# Mutating an antibody against an SRPBCC family protein

Our target is an SRPBCC family protein from an Actinomycetes bacterium.

Target sequence: MRNETRTARGAYCAVVPGFELTMEIARLPEDVFAYLTDVSNLPAWQSSARAAEADGRVRKGARIQERRSFMGRDVKTEVEVTAYEFPERFDLRSRSGPVSYEIRHELKRAGAATRLHVRADVKVGPMMRIPAQGPLKMAEREFRSDFERLKTILETP

Starting antibody Fv, with each chain numbered sequentially: VH: EVQLVESGAEVKKPGASVKVSCKASGYTFTDYILTWVRQAPGQGLEWMGWIDPEDGDANYAQRLQGRVTMTTDTSTSTAYMELRSLRSDDTAVYYCARMVLMSFYSGYSWFDPWGQGTLVTVSS VL: DIQMTQSPSSLSASVGDRVTITCRASQSISSYLNWYQQKPGKAPKLLISAADFLQSGVPSRFSGSGSGTDFTLTISSLQPDDFATYYCQQDLASPVTFGQGTKLEIK

Predicted starting complex, target first:
């Protein structure tokens, strides 16, 4: 979403640039949540991820150290768990890297399945500009592809 | 090999329109945004806008808003840029270029590859 | 809009020289900067992305550095094939903007 006059008056909420997706996964929320929050699984379903480790048990306030590869270049990043509510909510915030982002996962029971809603926000701060619209659309495509992989893994006996 | 091949040079009079084509090969056309950039003789590069082949969504430079239309034909993997109400200062080489995104987590993007360019000359 | 200013606008150098070209952004762009090479009559070619990431097939004599507002492209030992115009480009914000170019001539 684009906001051309996002803080013109300062009197109303600015729309945060980002994207969201919703999908149904044919597994119970407890199973989806357990897989999603086990950070050692990250390389299996996120295309850029090579490794991830949490500083202790994954819970609100935990730090997660990630290694990612981009066209042969390894980058270390850190995220923080900002919400952890089994089996319904898992939120993350970037703590390092050139882009500031937040990712929110909401899981709802849908019979024997889970409705997963994911919202990714690019944090608008004093030192960051709103990303160009083209890169954001391509980022959404990458994000969707990763979550489709997660769904496939969880639905495979 | 990823390639972008553009249509041939054109000569136009002021007030006419031009439509430049850009045929893509070597990759999945709908996976990448296509961008148009022009270069007046002896001058630098000016971004014109981009189009997403997946849904046809396009965004144009403000200077060109109302005069430019970008479209795609996914069955032929071809992008089009039409510039209307041509003026002499629209004389330029028109490039298409593929936008590449490194990753959501990095946010870096660039143009690779570029078409060979299409010279459009506007003269009375 | 983010203005990109290159310097020098042109320069002449000899084969073997170390050449440095600079690019300055009107506001911080972190490392959201790309470098392109353009030879006469040809399309631009990507050399460096993300300020310092050398593209595949680009000779190792090319390097990039910088963050924030000030960036450099360096050719460590100039070769005859390096005669071209060089452009920086920011990819942080719309509209995408390019520097005015630096024309490199070989003596």
């Amino acid at each position: 979403m684009r906001n051309e006059t996002r803080t013109a008056r300062g009197a109303y909420c600015a729309v945060v640039p980002g994207f969201e997706l919703t999908m149904e996964i044919a597994r119970l929320p407890e199973d989806v949540f357990a897989y999603l929050t086990d950070v050692s699984n990250l390389p299996a379903w996120q295309s850029s991820a090579r490794a991830a480790e949490a500083d202790g048990r994954v819970r609100k306030g935990a730090r997660i150290q990630e290694r990612r590869s981009f066209m042969g270049r390894d980058v270390k990043t850190e995220v923080e768990v900002t919400a952890y509510e089994f089996p319904e909510r898992f939120d993350l915030r970037s703590r390092s890297g050139p882009v500031s982002y937040e990712i929110r996962h909401e899981l709802k029971r849908a019979g024997a399945a889970t409705r997963l809603h994911v919202r990714a926000d690019v944090k608008v701060g004093p030192m960051m500009r709103i990303p160009a619209q083209g890169p954001l659309k391509m980022a959404e495509r990458e994000f969707r592809s990763d979550f489709e992989r997660l769904k496939t893994i969880l639905e495979t006996p | 090999e990823v390639q972008l091949v553009e249509s041939g040079a054109e000569v136009k009079k002021p007030g006419a329109s031009v439509k430049v084509s850009c045929k893509a090969s070597g990759y999945t056309f709908t996976d990448y945004i296509l961008t148009w950039v022009r270069q007046a003789p002896g001058q630098g590069l000016e971004w014109m806008g981009w189009i997403d082949p997946e849904d046809g969504d396009a965004n144009y430079a403000q200077r060109l808003q109302g005069r430019v239309t970008m479209t795609t034909d996914t069955s032929t993997s071809t992008a089009y840029m039409e510039l209307r109400s041509l003026r002499s200062d629209d004389t330029a080489v028109y490039y298409c270029a593929r936008m590449v995104l490194m990753s959501f987590y990095s946010g870096y993007s660039w143009f690779d590859p570029w078409g060979q360019g299409t010279l459009v000359t506007v003269s009375s | 809009d983010i203005q990109m200013t290159q310097s020098p606008s042109s320069l002449s150098a000899s084969v073997g020289d170390r050449v440095t070209i600079t690019c300055r952004a009107s506001q911080s762009i972190s490392s959201y900067l790309n470098w392109y090479q353009q030879k006469p009559g040809k399309a631009p070619k990507l050399l460096i992305s993300a300020a310092d990431f050398l593209q595949s097939g680009v000779p190792s004599r090319f390097s990039g550095s910088g963050s924030g507002t000030d960036f450099t492209l360096t050719i460590s030992s100039l070769q005859p094939d390096d005669f071209a115009t060089y452009y920086c480009q920011q990819d942080l914000a719309s509209p995408v903007t390019f520097g005015q170019g630096t024309k490199l001539e070989i003596k």

Every structure and binding outcome here is a computed prediction, untested by experiment.

## 1. Heavy-chain Ser103Asn

We begin in CDR-H3, where heavy-chain Ser103 rests against target Phe70 and hydrogen-bonds to Glu142. Introduced into the starting design, our first reference, Ser103Asn produces a large loss in predicted binding.

The asparagine gives up both partners for target Ser48, and two light-chain hydrogen bonds disappear. In this setting, the longer amide apparently cannot replace the compact hydroxyl.

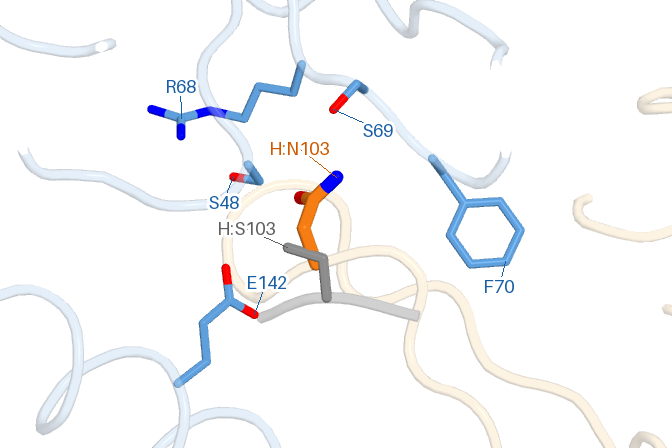
Heavy-chain Ser103Asn near target Ser48, Phe70 and Glu142, with the old side chain gray, the new one orange and target residues blue. Dashes in these pictures mark polar contacts in a single prediction; only those that persist from model to model count as bonds in the text.

## 2. Heavy-chain Gly107Thr

Further along that loop, heavy-chain Gly107 only grazes target Val99. The Gly107Thr variant is a worse predicted binder than the reference.

Threonine merely brushes target Val99 and Pro135, while heavy-chain Ser103 loses its hydrogen bond. Perhaps this short, branched side chain disturbs the loop without reaching far enough to compensate.

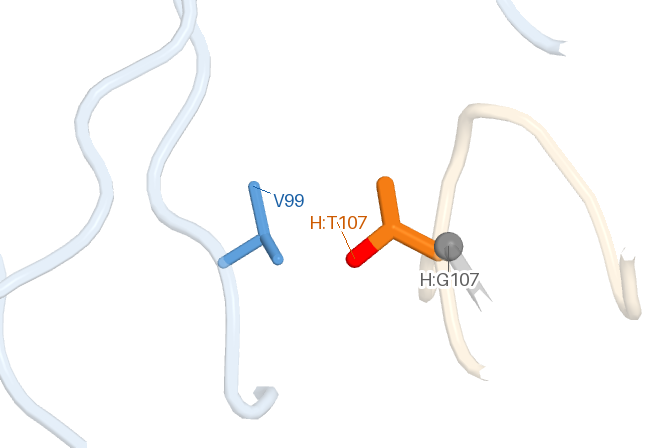
Heavy-chain Gly107Thr beside target Val99.

## 3. Heavy-chain Tyr32Gln / light-chain Gln27Tyr

Now we change both CDR1 loops. Heavy-chain Tyr32 lightly touches target Met138 and Arg141, while light-chain Gln27 lies against target Arg129 and hydrogen-bonds to it. Modelling the pair suggests poorer binding.

The new glutamine remains marginal, and the new tyrosine finds no stable partner. Losing Arg129 is a plausible cost, though we cannot separate the two mutations.

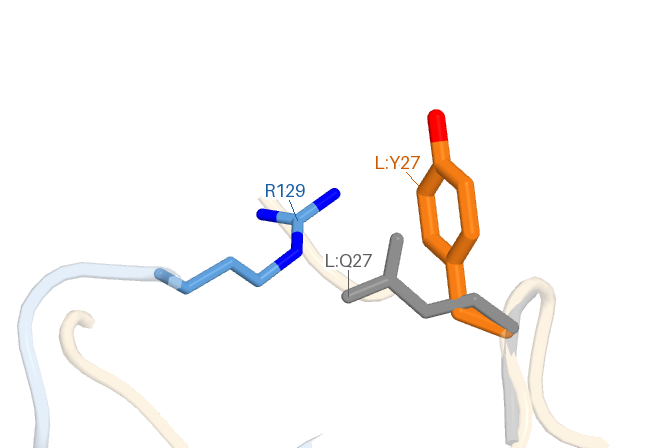
Light-chain Gln27Tyr beside target Arg129.

## 4. Heavy-chain Tyr108Phe / light-chain Ser94Arg

Heavy-chain Tyr108 sits against target Pro98, and light-chain Ser94, in CDR-L3, against target Ala132. In terms of predicted binding, mutating both is a large step backward.

The complex cannot be modelled with confidence, so we have no new contacts to interpret. A long, charged arginine is a bigger disturbance than a missing hydroxyl, but that is only a suspicion.

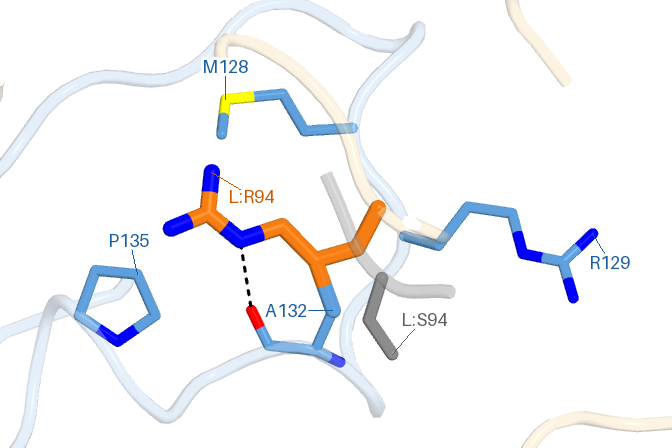
Light-chain Ser94Arg near target Met128, Arg129, Ala132 and Pro135.

## 5. Heavy-chain Trp50His

In CDR-H2, heavy-chain Trp50 covers Gln133, Gly134 and Lys137 on a target helix. After Trp50His, the antibody is predicted to bind far more loosely.

Histidine skims the first two and loses the lysine. Glycine leaves the helix backbone exposed, and a broad indole probably covers that flat patch much better than a small, polar ring.

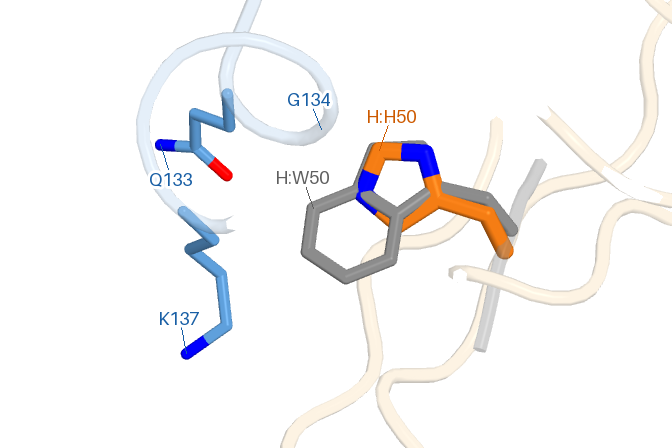
Heavy-chain Trp50His with target Gln133, Gly134 and Lys137.

## 6. Heavy-chain Leu101Phe

On the same target helix, Met138 and Ala139 contact heavy-chain Leu101 of CDR-H3. Introduced into the reference, Leu101Phe produces a gain in predicted binding.

Phenylalanine keeps both partners and adds target Pro135. The larger ring likely fills this nonpolar surface more completely. This variant becomes our reference.

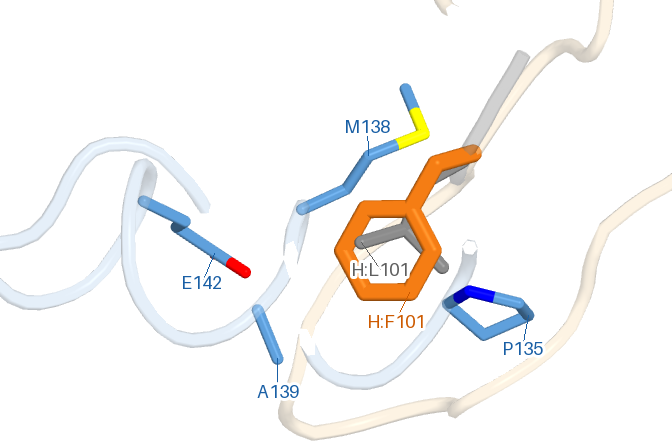
Heavy-chain Leu101Phe among target Pro135, Met138, Ala139 and Glu142.

## 7. Light-chain Tyr32Ala

In the current reference, light-chain Tyr32 of CDR-L1 hydrogen-bonds to the backbone of target Pro98. The Tyr32Ala variant is expected to be a worse binder.

Alanine makes no lasting contact, and CDR-H3 loses some packing against target Phe70 and Met71. So the tyrosine may both reach the target and support the neighboring loop.

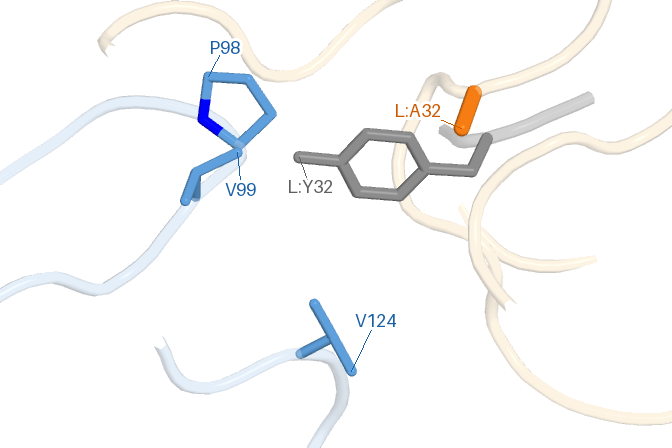
Light-chain Tyr32Ala near target Pro98, Val99 and Val124.

## 8. Heavy-chain Ile33Leu/Ser106Asp

Heavy-chain Ile33, in CDR-H1, meets target Gly134 and Met138, while heavy-chain Ser106, in CDR-H3, nestles against target Phe70. The calculation for Ile33Leu/Ser106Asp suggests poorer binding.

Leucine keeps the same partners. Aspartate leaves Phe70 and only grazes target Val75, Pro98 and Val99. A charge in such nonpolar surroundings could be costly, although this pair does not isolate it.

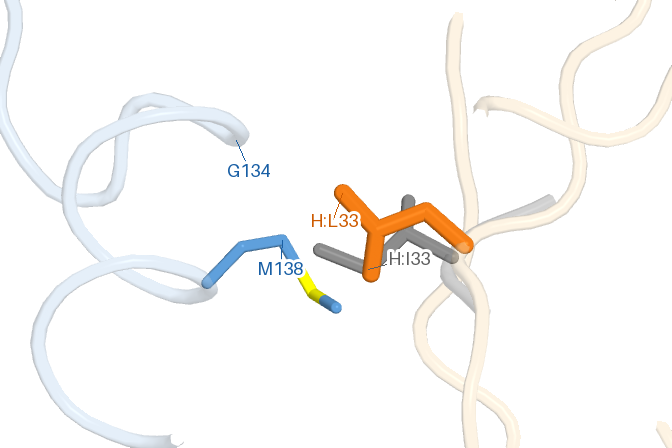
Heavy-chain Ile33Leu with target Gly134 and Met138.

## 9. Heavy-chain Met102Glu/Ser103Asn

Heavy-chain Met102 lies against target Phe70 and Met71, and its neighbor Ser103 contacts target Phe70 and Glu142. In terms of predicted binding, Met102Glu/Ser103Asn is an improvement over the reference.

Glutamate preserves the packing and adds a hydrogen bond to the Met71 backbone, while asparagine again moves to target Ser48. Remember that Ser103Asn alone fared very badly. Glu102, the earlier Phe101 or both may change how it fits, so context seems to matter. We carry both mutations forward.

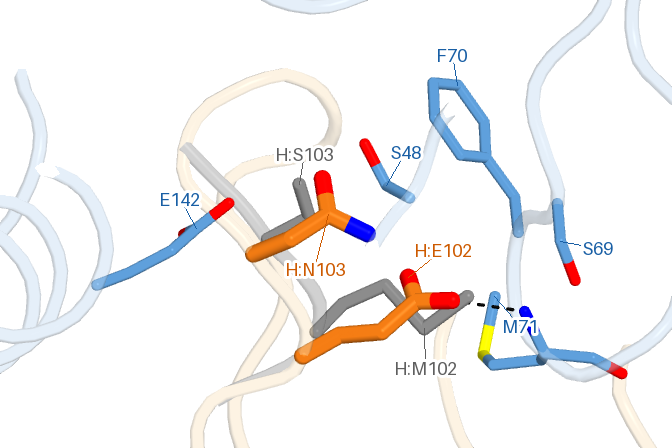
Heavy-chain Met102Glu/Ser103Asn near target Ser48, Ser69, Phe70, Met71 and Glu142.

## 10. Heavy-chain Asp52Ser/Ser106Thr

Heavy-chain Asp52, in CDR-H2, forms salt bridges with target Lys137 and Arg141, and heavy-chain Ser106 still touches target Phe70. After Asp52Ser/Ser106Thr, the antibody is predicted to bind more loosely.

The new serine makes neither salt bridge, and the threonine has only glancing contacts. Light-chain Asp52 also loses its salt bridge to target Arg73. Either mutation could be responsible for the decline.

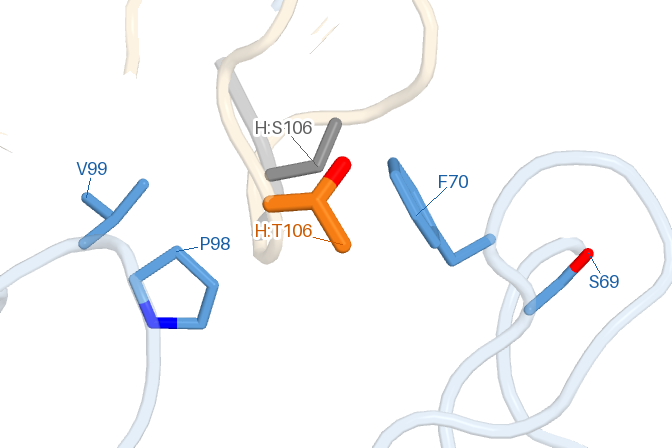
Heavy-chain Ser106Thr near target Ser69, Phe70, Pro98 and Val99.

## 11. Heavy-chain Glu54Gln

Nearby, heavy-chain Glu54 leans on target Arg141 and forms a salt bridge with it. Introduced into the reference, Glu54Gln produces essentially no net change in predicted binding.

Glutamine keeps the packing and offers a hydrogen bond instead. The charge seems dispensable here, perhaps because heavy-chain Asp52 already pairs with that arginine. The reference keeps its glutamate.

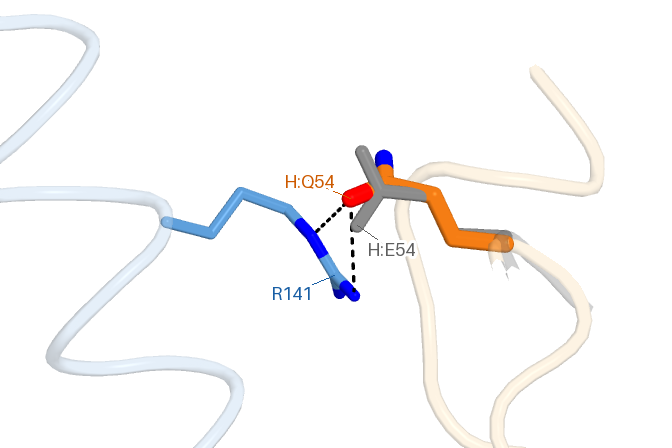
Heavy-chain Glu54Gln beside target Arg141.

## 12. Heavy-chain Ser106Leu

Let us return to heavy-chain Ser106, against target Phe70, and mutate it alone. The Ser106Leu variant is a worse predicted binder than the reference.

Leucine actually touches more of the target: Arg68, Phe70, Val75 and Pro98. But heavy-chain Tyr105 loses target Phe70, heavy-chain Tyr108 shifts from Met71 to Phe70, and the light-chain salt bridge to Arg73 breaks. The extra bulk seems to displace its neighbors.

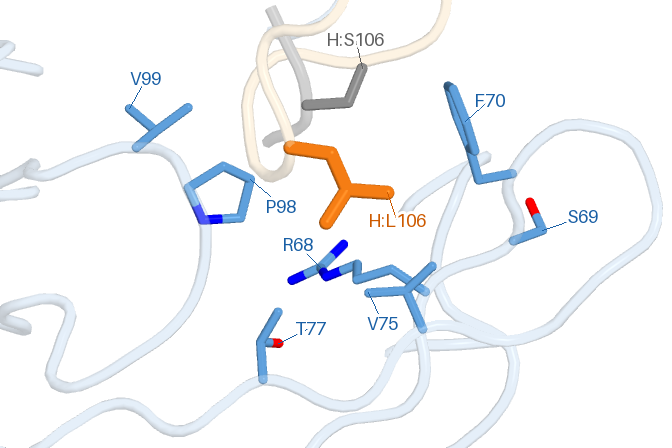
Heavy-chain Ser106Leu among target Arg68, Phe70, Val75 and Pro98.

## 13. Heavy-chain Ser106Tyr

Next, the same serine beside target Phe70 becomes an aromatic residue. Modelling Ser106Tyr suggests poorer binding.

Tyrosine reaches the same partners as leucine, with the same losses around it. Aspartate, threonine, leucine and tyrosine are all larger than serine, so limited room is a consistent explanation, though only the last two were tried alone.

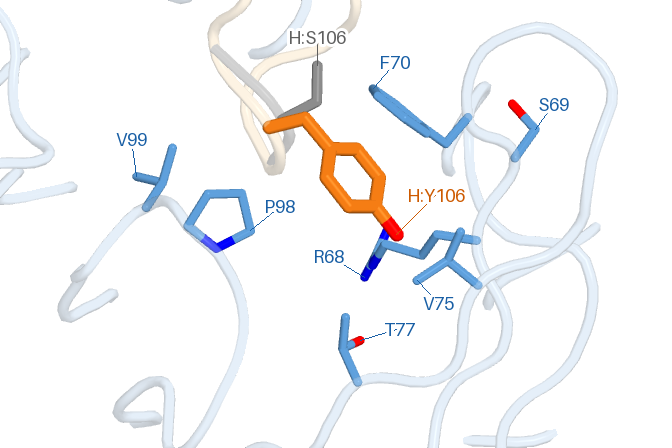
Heavy-chain Ser106Tyr among target Arg68, Phe70, Val75 and Pro98.

## 14. Heavy-chain Ile33Leu/Gly107Leu

Here heavy-chain Ile33 contacts target Gly134 and Met138, and heavy-chain Gly107 hardly reaches target Val99. In terms of predicted binding, Ile33Leu/Gly107Leu is an improvement over the reference.

Leu33 keeps its partners, while Leu107 settles against target Val99 and Pro131. New hydrogen bonds form to target Ser69, Gln133 and Arg141, although the Arg73 salt bridge is lost. Leucine may reach a nonpolar patch that threonine could not, but neither mutation was tried alone. Both join the reference.

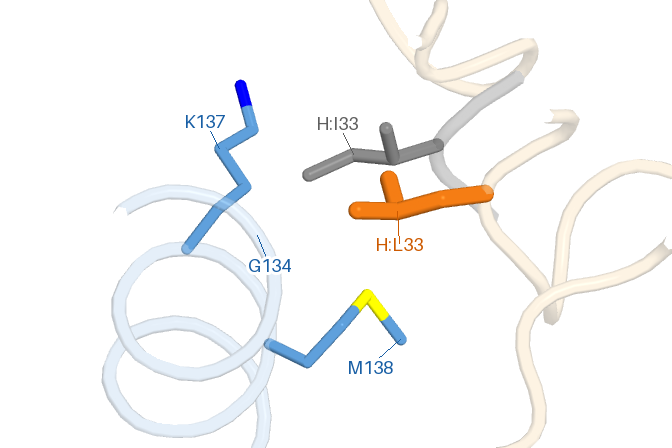
Heavy-chain Ile33Leu near target Gly134, Lys137 and Met138.

## 15. Heavy-chain Tyr108Phe / light-chain Phe53Val

Heavy-chain Tyr108 now touches target Met71 and Pro98, and light-chain Phe53, in CDR-L2, touches target Met71 and Arg73. After both mutations, the antibody is predicted to bind about as before.

Phe108 moves to target Phe70, and Val53 retains only Met71. This region appears tolerant, and we keep the reference. That casts more suspicion on light-chain Ser94Arg in variant 4, though the background differs.

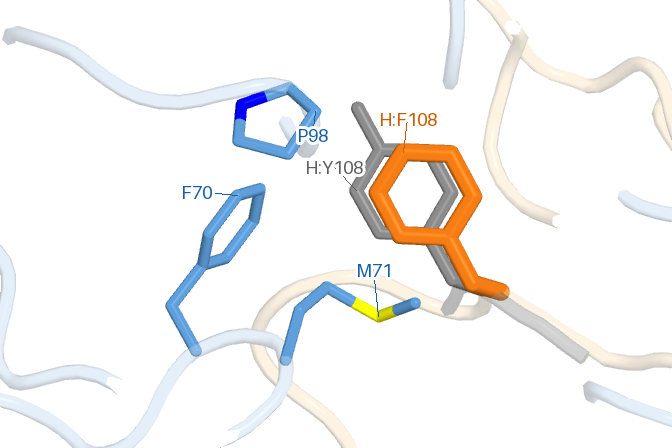
Heavy-chain Tyr108Phe near target Phe70, Met71 and Pro98.

## 16. Heavy-chain Phe101His / light-chain Leu92Phe

Heavy-chain Phe101 covers target Pro135, Met138 and Ala139. Light-chain Leu92, in CDR-L3, touches target Val124 and shares a backbone hydrogen bond with Ala132. Introduced into the reference, the pair produces a loss in predicted binding.

Phe92 keeps those contacts and adds target Arg129, but His101 retains only Met138. A smaller, polar ring on a nonpolar patch is the likelier cause, though it is not isolated.

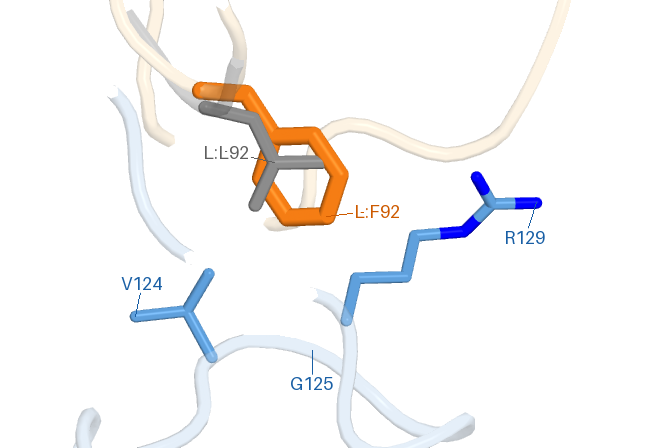
Light-chain Leu92Phe near target Val124, Gly125 and Arg129.

## What this target wants

The best design is variant 14, carrying heavy-chain Ile33Leu/Leu101Phe/Met102Glu/Ser103Asn/Gly107Leu and an unchanged light chain. Its interface is modelled with confidence, and it is predicted to bind far better than the start.

Final sequence: VH: EVQLVESGAEVKKPGASVKVSCKASGYTFTDYLLTWVRQAPGQGLEWMGWIDPEDGDANYAQRLQGRVTMTTDTSTSTAYMELRSLRSDDTAVYYCARMVFENFYSLYSWFDPWGQGTLVTVSS VL: DIQMTQSPSSLSASVGDRVTITCRASQSISSYLNWYQQKPGKAPKLLISAADFLQSGVPSRFSGSGSGTDFTLTISSLQPDDFATYYCQQDLASPVTFGQGTKLEIK

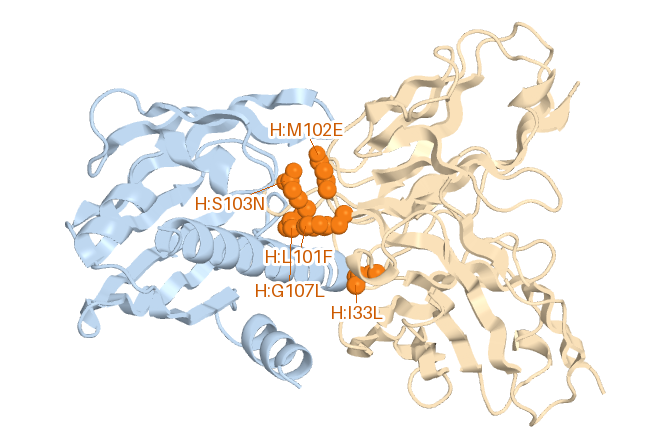
The final complex, with the target pale blue, the antibody pale orange and side chains that differ from the start as orange spheres.

So what do the predictions favor? On the target helix, they favor broad aromatic rings: heavy-chain Trp50 over Gly134, and heavy-chain Phe101 over Pro135, Met138 and Ala139. Variants with histidine at either position fare worse. Heavy-chain Asp52, Asp55 and Asp57 supply negative charge around target Lys137, while heavy-chain position 54 accepts a neutral amide.

In CDR-H3, Phe104 and Tyr105 make extensive contacts, although we never varied them. The predictions favor Glu102 and Asn103 together alongside Phe101, hydrogen-bonding to the target backbone from Ser69 to Met71. They also favor Leu107 against target Val99 and Pro131, in company with heavy-chain Leu33. On the light chain, they support keeping Tyr32 and, less certainly, Gln27 and Ser94.

Finally, the predictions argue against introducing heavy-chain Asn103 alone into the starting design, placing threonine at heavy-chain 107, or enlarging heavy-chain Ser106. Added bulk seems to pay where it reaches open nonpolar surface without displacing its neighbors.